A surface that mixes hydrocarbon with charge poses an awkward chemical problem: a partner must cover the nonpolar side chains while leaving nearby polar groups either solvated or paired. The site studied here, on an SCP2 domain-containing protein from a Candidatus Lokiarchaeota archaeon, was such a surface, largely helical, with aliphatic and aromatic residues set among lysines and glutamates. The starting binder was a 69-residue, four-helix miniprotein.

Target sequence: MSVKEKVCVKILMNIMNYASGEITKFDNDFKSRLKGLEETIVWKVGDDISFHTEIKNDTIKGSEGDSENPTLTFEISDVKTALNLFTGKIDIVDSMDKIKIIGNAEKVQKLNFILDTVKEYIGDLSNR

Starting binder: RRRLRRASERFARAYAQDEDSRAAFRDARREVREAGGDVEDVVEFLSDLLKAMGFSDPFVSVVVGLLLA

A model of the two together, with the target as the first chain:
């Protein structure tokens, strides 16, 4: 896989983690929906990319690298699959042979509101 | 979504100044150059990708600026 696609995945993951954390500082409805959630999410893409997201104390923080004792892990086989998933070209059921979920998979649906909220804040509403 | 435009502008300004994010972009530039790649190709690919995902033009400009800084 090209270095271009690898770097784009890393930048995308940085964007999403930063945005989710910053939104908690000024969107009280979003912050209240985080109440009581305690998750350590690890994202692995191919062999080279690890990222973690920590949800607790009504905050979201994340950075590059693994984490100990994750409550949920996504193992995505390659960078191209990750890009297709993040852009919405595929979903998890279309790629079950390339995306492995470790932990309580029911949590995935309960956390979808985070992705939805981030997209609303950084999207171009005038162009949709 | 109309209530989100002012928040979106605030977010883009804060992201441009976030030191951890700026460090990640410096690391990304270094990784591209060490692999023999061209940062402008990454800029073009990432810009197109963010626009396809529905990111706003001001936000895309911030990301491009961070990558080229």
């Amino acid at each position: 896989m090209s270095v271009k696609e690898k770097v784009c995945v890393k930048i995308l993951m940085n964007i999403m983690n930063y945005a989710s954390g910053e939104i908690t500082k000024f969107d009280n409805d979003f912050k209240s929906r985080l109440k009581g959630l305690e998750e350590t999410i690890v994202w692995k893409v191919g062999d080279d990319i690890s990222f973690h997201t920590e949800i607790k104390n009504d905050t979201i923080k994340g950075s590059e690298g693994d984490s100990e004792n994750p409550t949920l892990t996504f193992e995505i086989s390659d960078v191209k699959t990750a890009l297709n998933l993040f852009t919405g070209k595929i979903d998890i059921v279309d790629s079950m042979d390339k995306i492995k979920i470790i932990g309580n998979a029911e949590k995935v649906q309960k956390l979808n509101f985070i992705l939805d909220t981030v997209k609303e804040y950084i999207g171009d509403l005038s162009n949709r | 979504r109309r209530r989100l435009r002012r928040a979106s502008e605030r977010f883009a300004r804060a992201y441009a100044q976030d030191e951890d994010s700026r460090a990640a972009f410096r690391d990304a530039r270094r990784e591209v150059r060490e692999a023999g790649g061209d940062v402008e190709d990454v800029v073009e690919f990432l810009s197109d990708l963010l626009k396809a995902m529905g990111f706003s033009d001001p936000f895309v400009s911030v990301v491009v600026g961070l990558l080229l800084a």

Every structure and binding outcome described here was computed, not measured. Each trial applied mutations to the best design so far, the incumbent, and was judged against it.

## Trial 1: Binder positions 55 and 67

With F55I+L67W, predicted binding came out about equal to that of the incumbent, which was retained. In the binder's loop after helix 3, Phe55 had lain against target Ile15 and Ile122; isoleucine kept only Ile122. In helix 4, Trp67 merely grazed target Ile11, where leucine had packed. New contacts from binder Ala28, Leu49 and Met53 may have offset these losses.

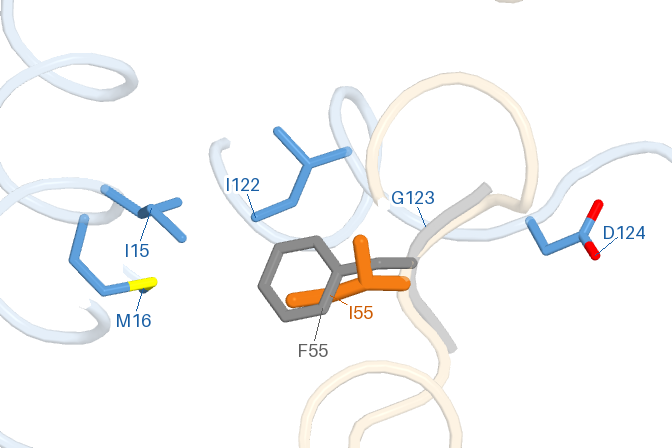
F55I near target Ile15 and Ile122, with the old side chain gray, the new one orange and target residues blue. The close-ups each come from a single predicted structure, whose polar contacts are dashed; the text follows the consensus of the predictions, so the two can differ.

## Trial 2: Binder positions 18 and 31

The predicted affinity of D18E+E31P fell far below the incumbent's. Binder residue 18, in a loop, still rested on target Tyr18. Pro31, however, gave up the salt bridges from Glu31 to target Lys6 and Lys10, and binder Ser21 lost its hydrogen bond to target Asn14. Proline, which lacks both a charge and the amide hydrogen a helix needs, was the likelier cause.

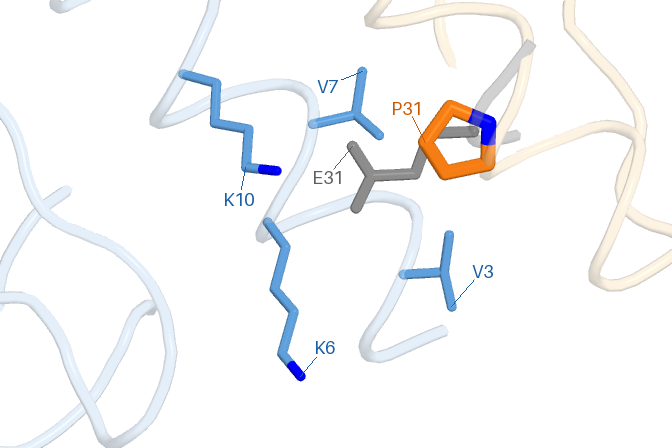
E31P beside target Lys6, Val7 and Lys10.

## Trial 3: Binder positions 4, 41, 46 and 56

L4V+D41S+L46S+S56P made modelled binding weaker. Binder Val4 kept its contact with target Tyr121, and residue 41 remained marginal. Ser46, in helix 3, scarcely reached target Cys8 and Ile11, which leucine had covered. Pro56 met target Leu125 but lost the main-chain hydrogen bond from Ser56 to target Ile122. Either loss could have accounted for the decline.

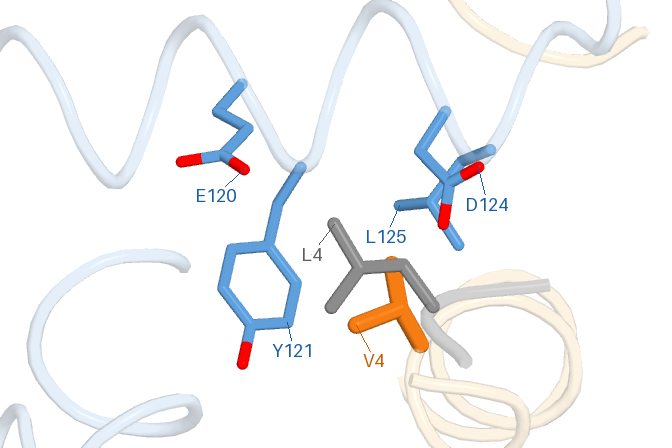
L4V with target Tyr121, Asp124 and Leu125.

## Trial 4: Binder positions 21 and 31

With S21Q+E31W, computed binding came out weaker than for the incumbent. In binder helix 2, Trp31 lay against target Lys6, Val7 and Lys10 but could form no salt bridges. Binder Gln21 lacked serine's hydrogen bond to target Asn14, and the bond from binder Tyr15 to that residue also disappeared. Added bulk apparently did not repay the lost polar interactions.

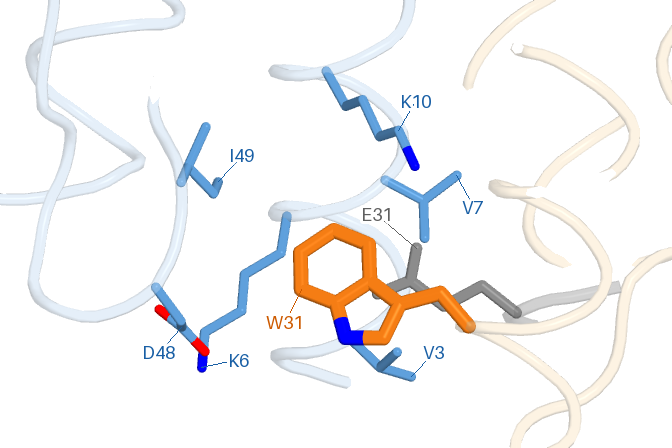
E31W alongside target Lys6, Val7 and Lys10.

## Trial 5: Binder positions 1, 2, 4 and 15

For R1W+R2M+L4N+Y15S, the prediction was a decline in affinity. At the binder's N-terminus, Trp1 lost arginine's contact with target Arg128, residue 2 stayed unengaged, and Asn4 traded packing on target Tyr121 for contact with Leu125 and a hydrogen bond to the Gly123 backbone. Binder Ser15 made a main-chain bond to target Tyr18 but lacked tyrosine's packing on Ile15 and Tyr18 and its bond to Asn14. Removing that ring was plausibly costly, though it was not tested alone.

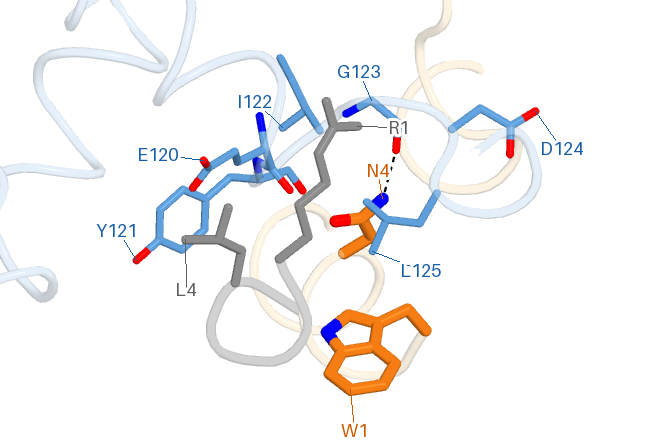
L4N and R1W near target Tyr121, Gly123 and Leu125, with the old binder laid onto the new pose.

## Trial 6: Binder positions 1, 11, 25 and 31

R1M+F11Y+F25L+E31K made predicted binding much weaker. Binder Met1 had no lasting contact, Leu25 still met target Ile11, and Tyr11 left target Ile122 for Ala19 and Leu125 while keeping Glu22. Binder Lys31 paired with target Glu64, but placed a positive charge near target Lys10 and drew binder Asp27 into a like-charge encounter with Glu64. Electrostatic mismatch probably contributed.

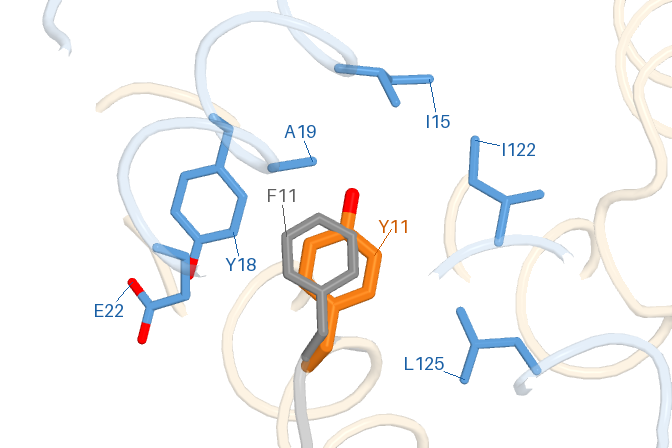
F11Y among target Ala19, Glu22, Ile122 and Leu125.

## Trial 7: Binder positions 45 and 63

With F45E+V63Y, binding was expected to be weaker than the incumbent's. Phe45, in binder helix 3, had spanned target Lys4, Glu5, Cys8 and Leu83. Glutamate formed a salt bridge with Lys4, but lost Leu83 and sat near the like-charged Glu5. Binder Tyr63 reached target Ile15 while binder Phe59 lost it. The new ion pair seemed a poor exchange for broad aromatic cover.

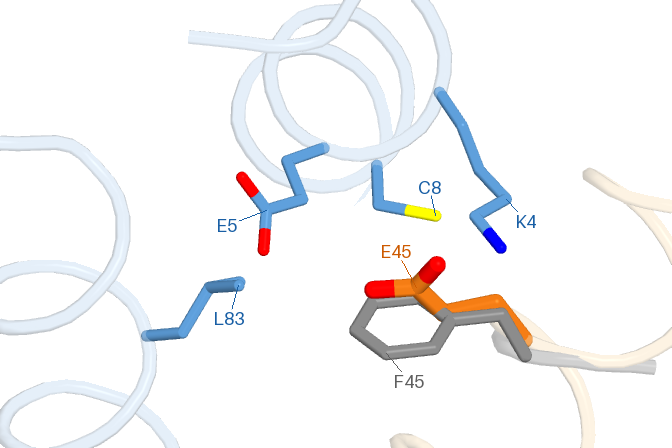
F45E facing target Lys4, Glu5, Cys8 and Leu83.

## Trial 8: Binder positions 42 and 67

The modelled affinity of V42L+L67F declined from that of the incumbent. Binder Leu42, in helix 3, kept target Lys4 and added Val7, while Phe67 met target Ile11 as leucine had. Both mutations enlarged a nonpolar side chain without losing a partner, so the contacts did not explain the result.

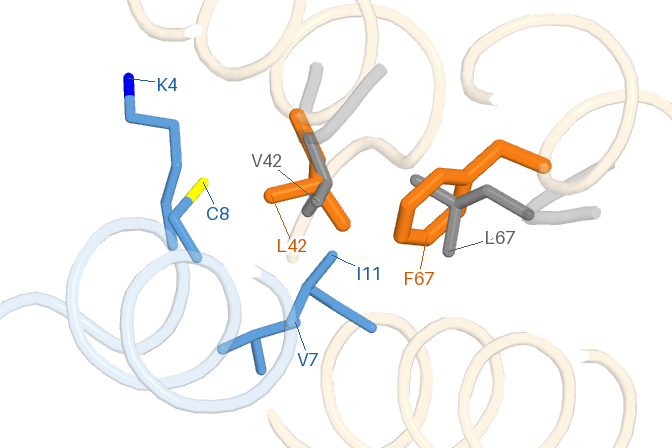
V42L and L67F with target Lys4, Val7, Cys8 and Ile11.

## Trial 9: Binder position 25

F25W made computed binding weaker. The indole in binder helix 2 rested on target Ile11, just as the phenyl ring had, and found no further partner. Elsewhere, binder Leu49 shifted from target Thr87 to Cys8, and Ala14 and Met53 gained contacts. The larger ring may have fitted less comfortably, but the contacts gave no clear cause.

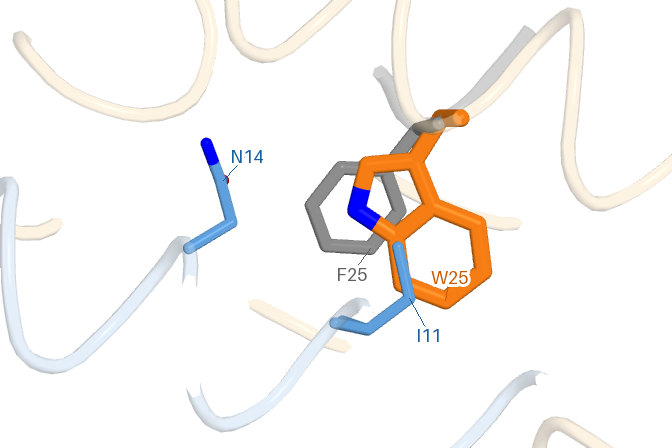
F25W next to target Ile11 and Asn14.

## Trial 10: Binder positions 8 and 46

With S8N+L46Q, predicted binding came out level with the incumbent's, and neither mutation was kept. Binder Asn8 formed a hydrogen bond to the backbone of target Tyr121, which serine had only brushed. Binder Gln46 preserved leucine's packing on target Cys8 and Ile11 and bonded to the Cys8 backbone. Satisfying the amide in this way may have made a polar residue tolerable against nonpolar surface.

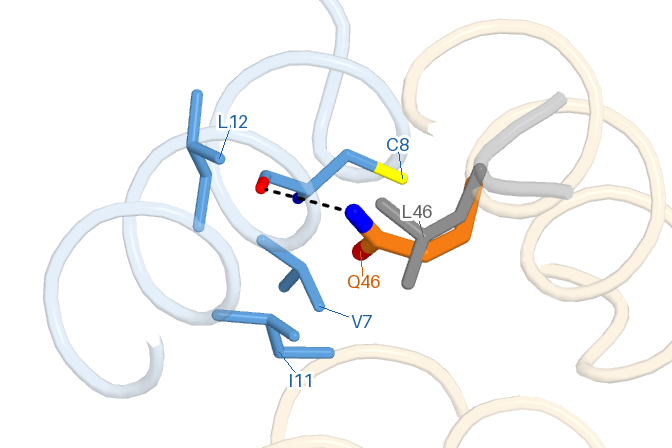
L46Q against target Cys8 and Ile11.

## Trial 11: Binder position 24

The predicted affinity of A24F improved on the incumbent's, and this variant became the new incumbent. Alanine in binder helix 2 had hardly reached target Asn14, whereas phenylalanine packed against target Lys10, Ile11, Asn14 and Phe51. The ring presumably filled vacant space bordered by hydrocarbon, including the methylenes of the lysine. The gain came despite loss of the hydrogen bond from binder Ser21 to target Asn14.

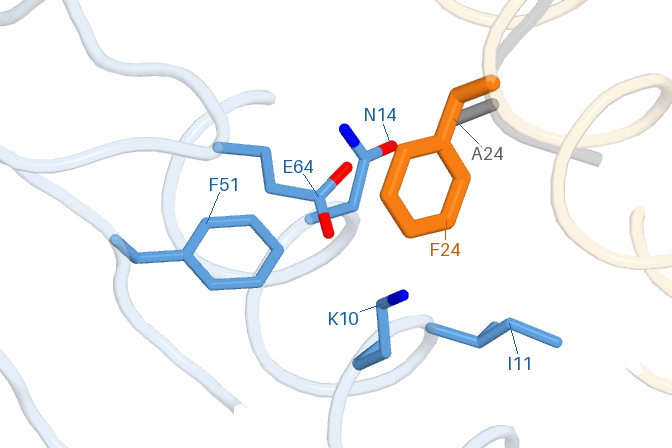
A24F among target Lys10, Ile11, Asn14 and Phe51.

## Trial 12: Binder positions 11, 20, 56 and 63

F11L+D20E+S56N+V63A made modelled binding stronger, and all four mutations were carried forward. In the binder's loop, Asn56 kept serine's main-chain bond to target Ile122 and added hydrogen bonds along the backbone of target Tyr121, Ile122 and Gly123. An amide side chain is well suited to such exposed peptide groups.

Binder Leu11 kept target Glu22 and Ile23 and gained Ala19, giving up Phe26, Tyr121 and Ile122. Binder Glu20 stayed clear of the target, Ala63 withdrew from target Ile15, and Ser21 recovered its bond to target Asn14. Asn56 offered an attractive explanation, but no mutation was isolated.

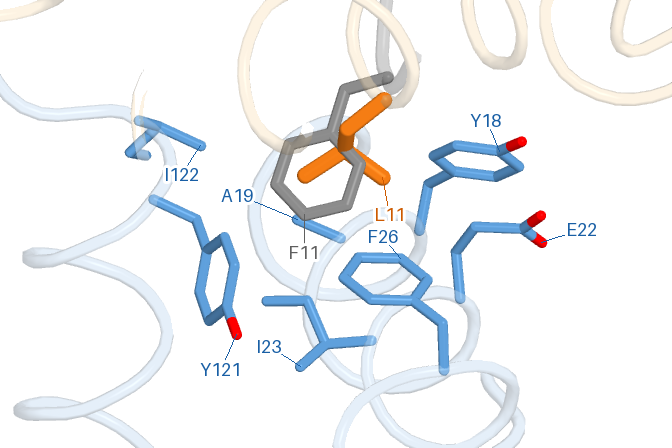
F11L with target Ala19, Glu22, Ile23, Phe26, Tyr121 and Ile122.

## Trial 13: Binder positions 52 and 59

With A52L+F59M, computed binding came out stronger than for the incumbent, which this variant replaced. Leu52, in binder helix 3, reached target Thr87, where alanine had made no lasting contact. Met59, in helix 4, kept target Ile15 but released Ile122, and binder Leu11 and Ala14 gained target Tyr18 and Glu22, respectively. The added nonpolar cover, the flexibility of methionine, or both may have helped.

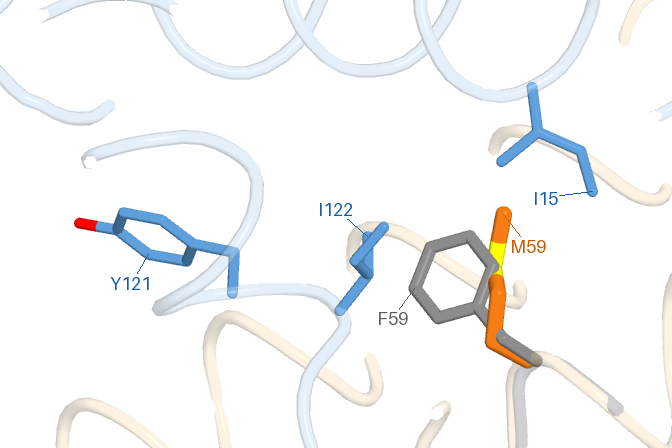
F59M near target Ile15, Tyr121 and Ile122.

## Trial 14: Binder positions 24 and 45

For F24E+F45M, predicted affinity dropped below the incumbent's. Binder Met45 retained the contacts of phenylalanine with target Lys4, Glu5 and Cys8. Binder Glu24 kept only target Asn14, abandoning Lys10, Ile11 and Phe51, and approached the like-charged Glu64. Position 24 was the likelier source, consistent with the predicted benefit of placing a ring there.

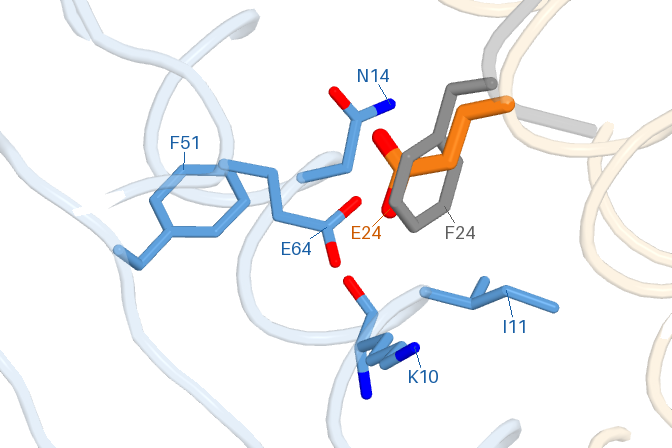
F24E with target Lys10, Ile11, Asn14, Phe51 and Glu64.

## Trial 15: Binder positions 46, 53, 55 and 56

L46I+M53L+F55A+N56S made expected binding much weaker. Binder Ile46 kept leucine's partners, but Leu53 lost target Phe86. Binder Ala55 could not reproduce the packing of phenylalanine on target Leu12, Ile15 and Ile122, and Ser56 retained only the main-chain bond to Ile122. The loop thus lost nonpolar cover and hydrogen bonds together, which probably explained much of the fall.

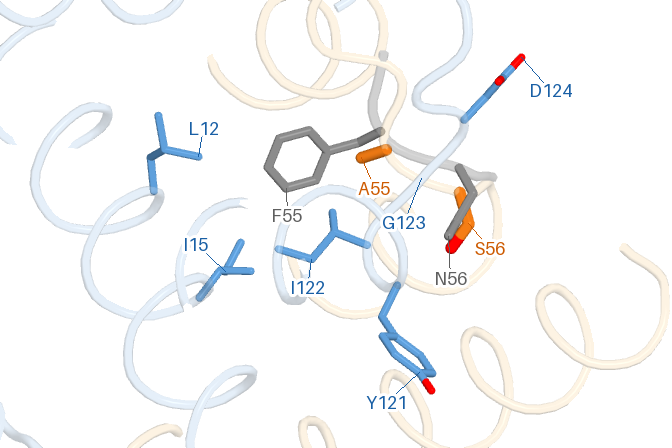
N56S and F55A near target Leu12, Ile15, Tyr121, Ile122 and Gly123.

## Trial 16: Binder position 46

With L46N, predicted binding came out far weaker than for the incumbent. Asparagine still touched target Cys8 and Ile11, but binder Glu31 and Val32 lost target Val7, and binder Leu50 lost target Ile15. Unlike the longer glutamine tried on an earlier incumbent, it made no hydrogen bond to the Cys8 backbone. Burying an unpaired amide was therefore the probable penalty.

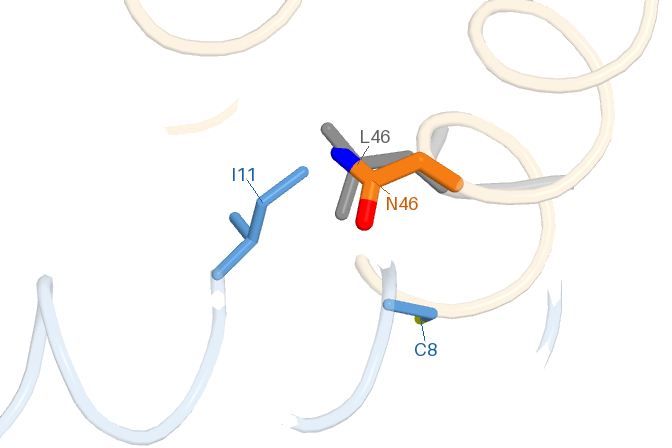
L46N against target Cys8 and Ile11.

## Trial 17: Binder positions 11, 18, 46 and 55

The computed affinity of L11R+D18E+L46F+F55W fell far below the incumbent's, and the variant could not be placed reliably on the target. Its contacts were thus unknown. Arginine replaced a binder leucine that had packed on target Tyr18, Ala19, Glu22 and Ile23, the acid at position 18 was lengthened, and bulkier rings entered the packed positions 46 and 55. Buried charge and crowding were possible causes.

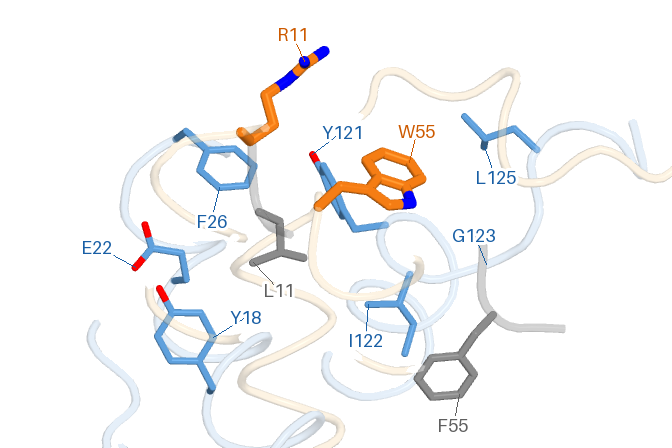
L11R and F55W near target Tyr18, Glu22, Tyr121 and Ile122, with the variant laid onto the earlier design's pose.

## Trial 18: Binder position 63

A63M made no appreciable difference to modelled binding, so alanine was retained. Methionine reached from binder helix 4 to target Ile15, which alanine had only skimmed, but binder Leu50 lost its contact with that residue. One nonpolar side chain seemed simply to have taken over from another.

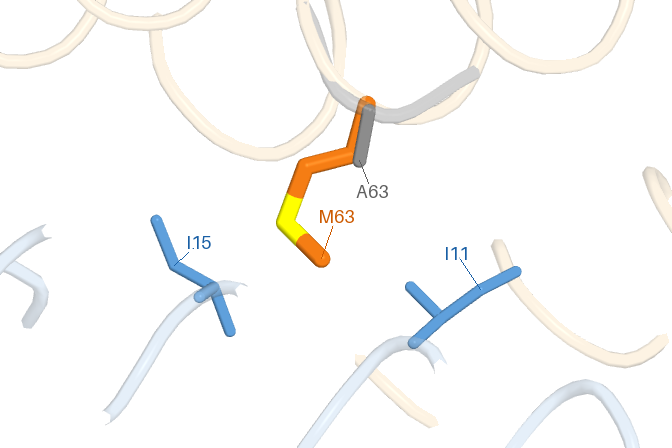
A63M beside target Ile11 and Ile15.

## Trial 19: Binder positions 28 and 54

With A28W+G54R, predicted binding came out far weaker than for the incumbent. Trp28, in binder helix 2, packed on target Val7, but binder Glu31 and Val32 lost that residue and Leu50 lost target Ile15. Binder Arg54 kept glycine's main-chain bond to target Asp124 without adding a salt bridge. The indole may have displaced its neighbors, or the loop may have needed glycine's conformational freedom.

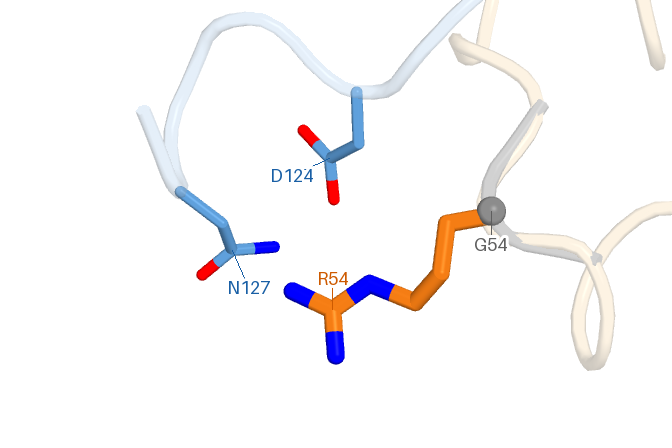
G54R near target Asp124 and Asn127.

## What the target asked of a binder

The best design was that of trial 13, which carried A24F, F11L+D20E+S56N+V63A and A52L+F59M. Its modelled interface was confident, and its predicted binding was far stronger than that of the starting design.

Final binder: RRRLRRASERLARAYAQDEESRAFFRDARREVREAGGDVEDVVEFLSDLLKLMGFNDPMVSVAVGLLLA

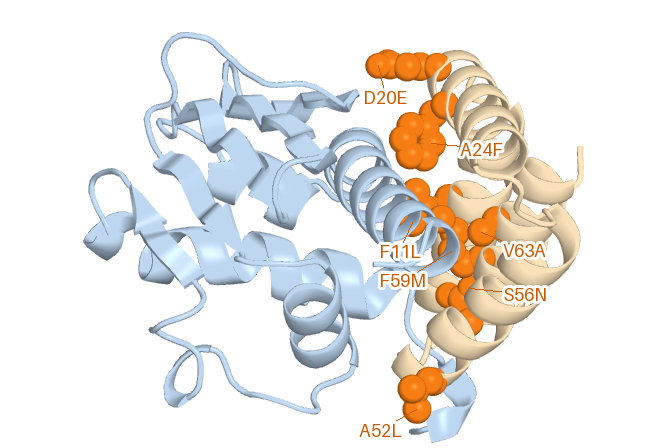
The whole final complex, with the target pale blue, the binder pale orange and side chains that differ from the start as orange spheres.

The predictions favored nonpolar cover along the target's Val7, Cys8, Ile11, Leu12 and Ile15 and onward to Thr87, supplied by binder Phe25, Phe45, Leu46, Leu49, Leu50, Leu52, Met53, Phe55 and Met59. The clearest single gain was a phenyl ring at binder position 24, against target Lys10, Ile11, Asn14 and Phe51. Binder Leu11 covered the patch around target Ala19 and Ile23.

Among polar groups, the favored designs had an acid at binder position 31 for target Lys6 and Lys10, tyrosine at 15 and serine at 21 for target Asn14, and a loop with Gly54 and Asn56 bonded to the target backbone from Tyr121 to Asp124. These preferences rested on combined mutations and were less certain.

The predictions disfavored an unpaired amide at binder position 46 and tryptophan at 25. Less directly, they argued against acids at 24 and 45, loss of the acid at 31, alanine at 55, and bulk at 28 and 54 together. Larger side chains appeared useful where they reached uncovered surface, and of little value where the binder already covered it.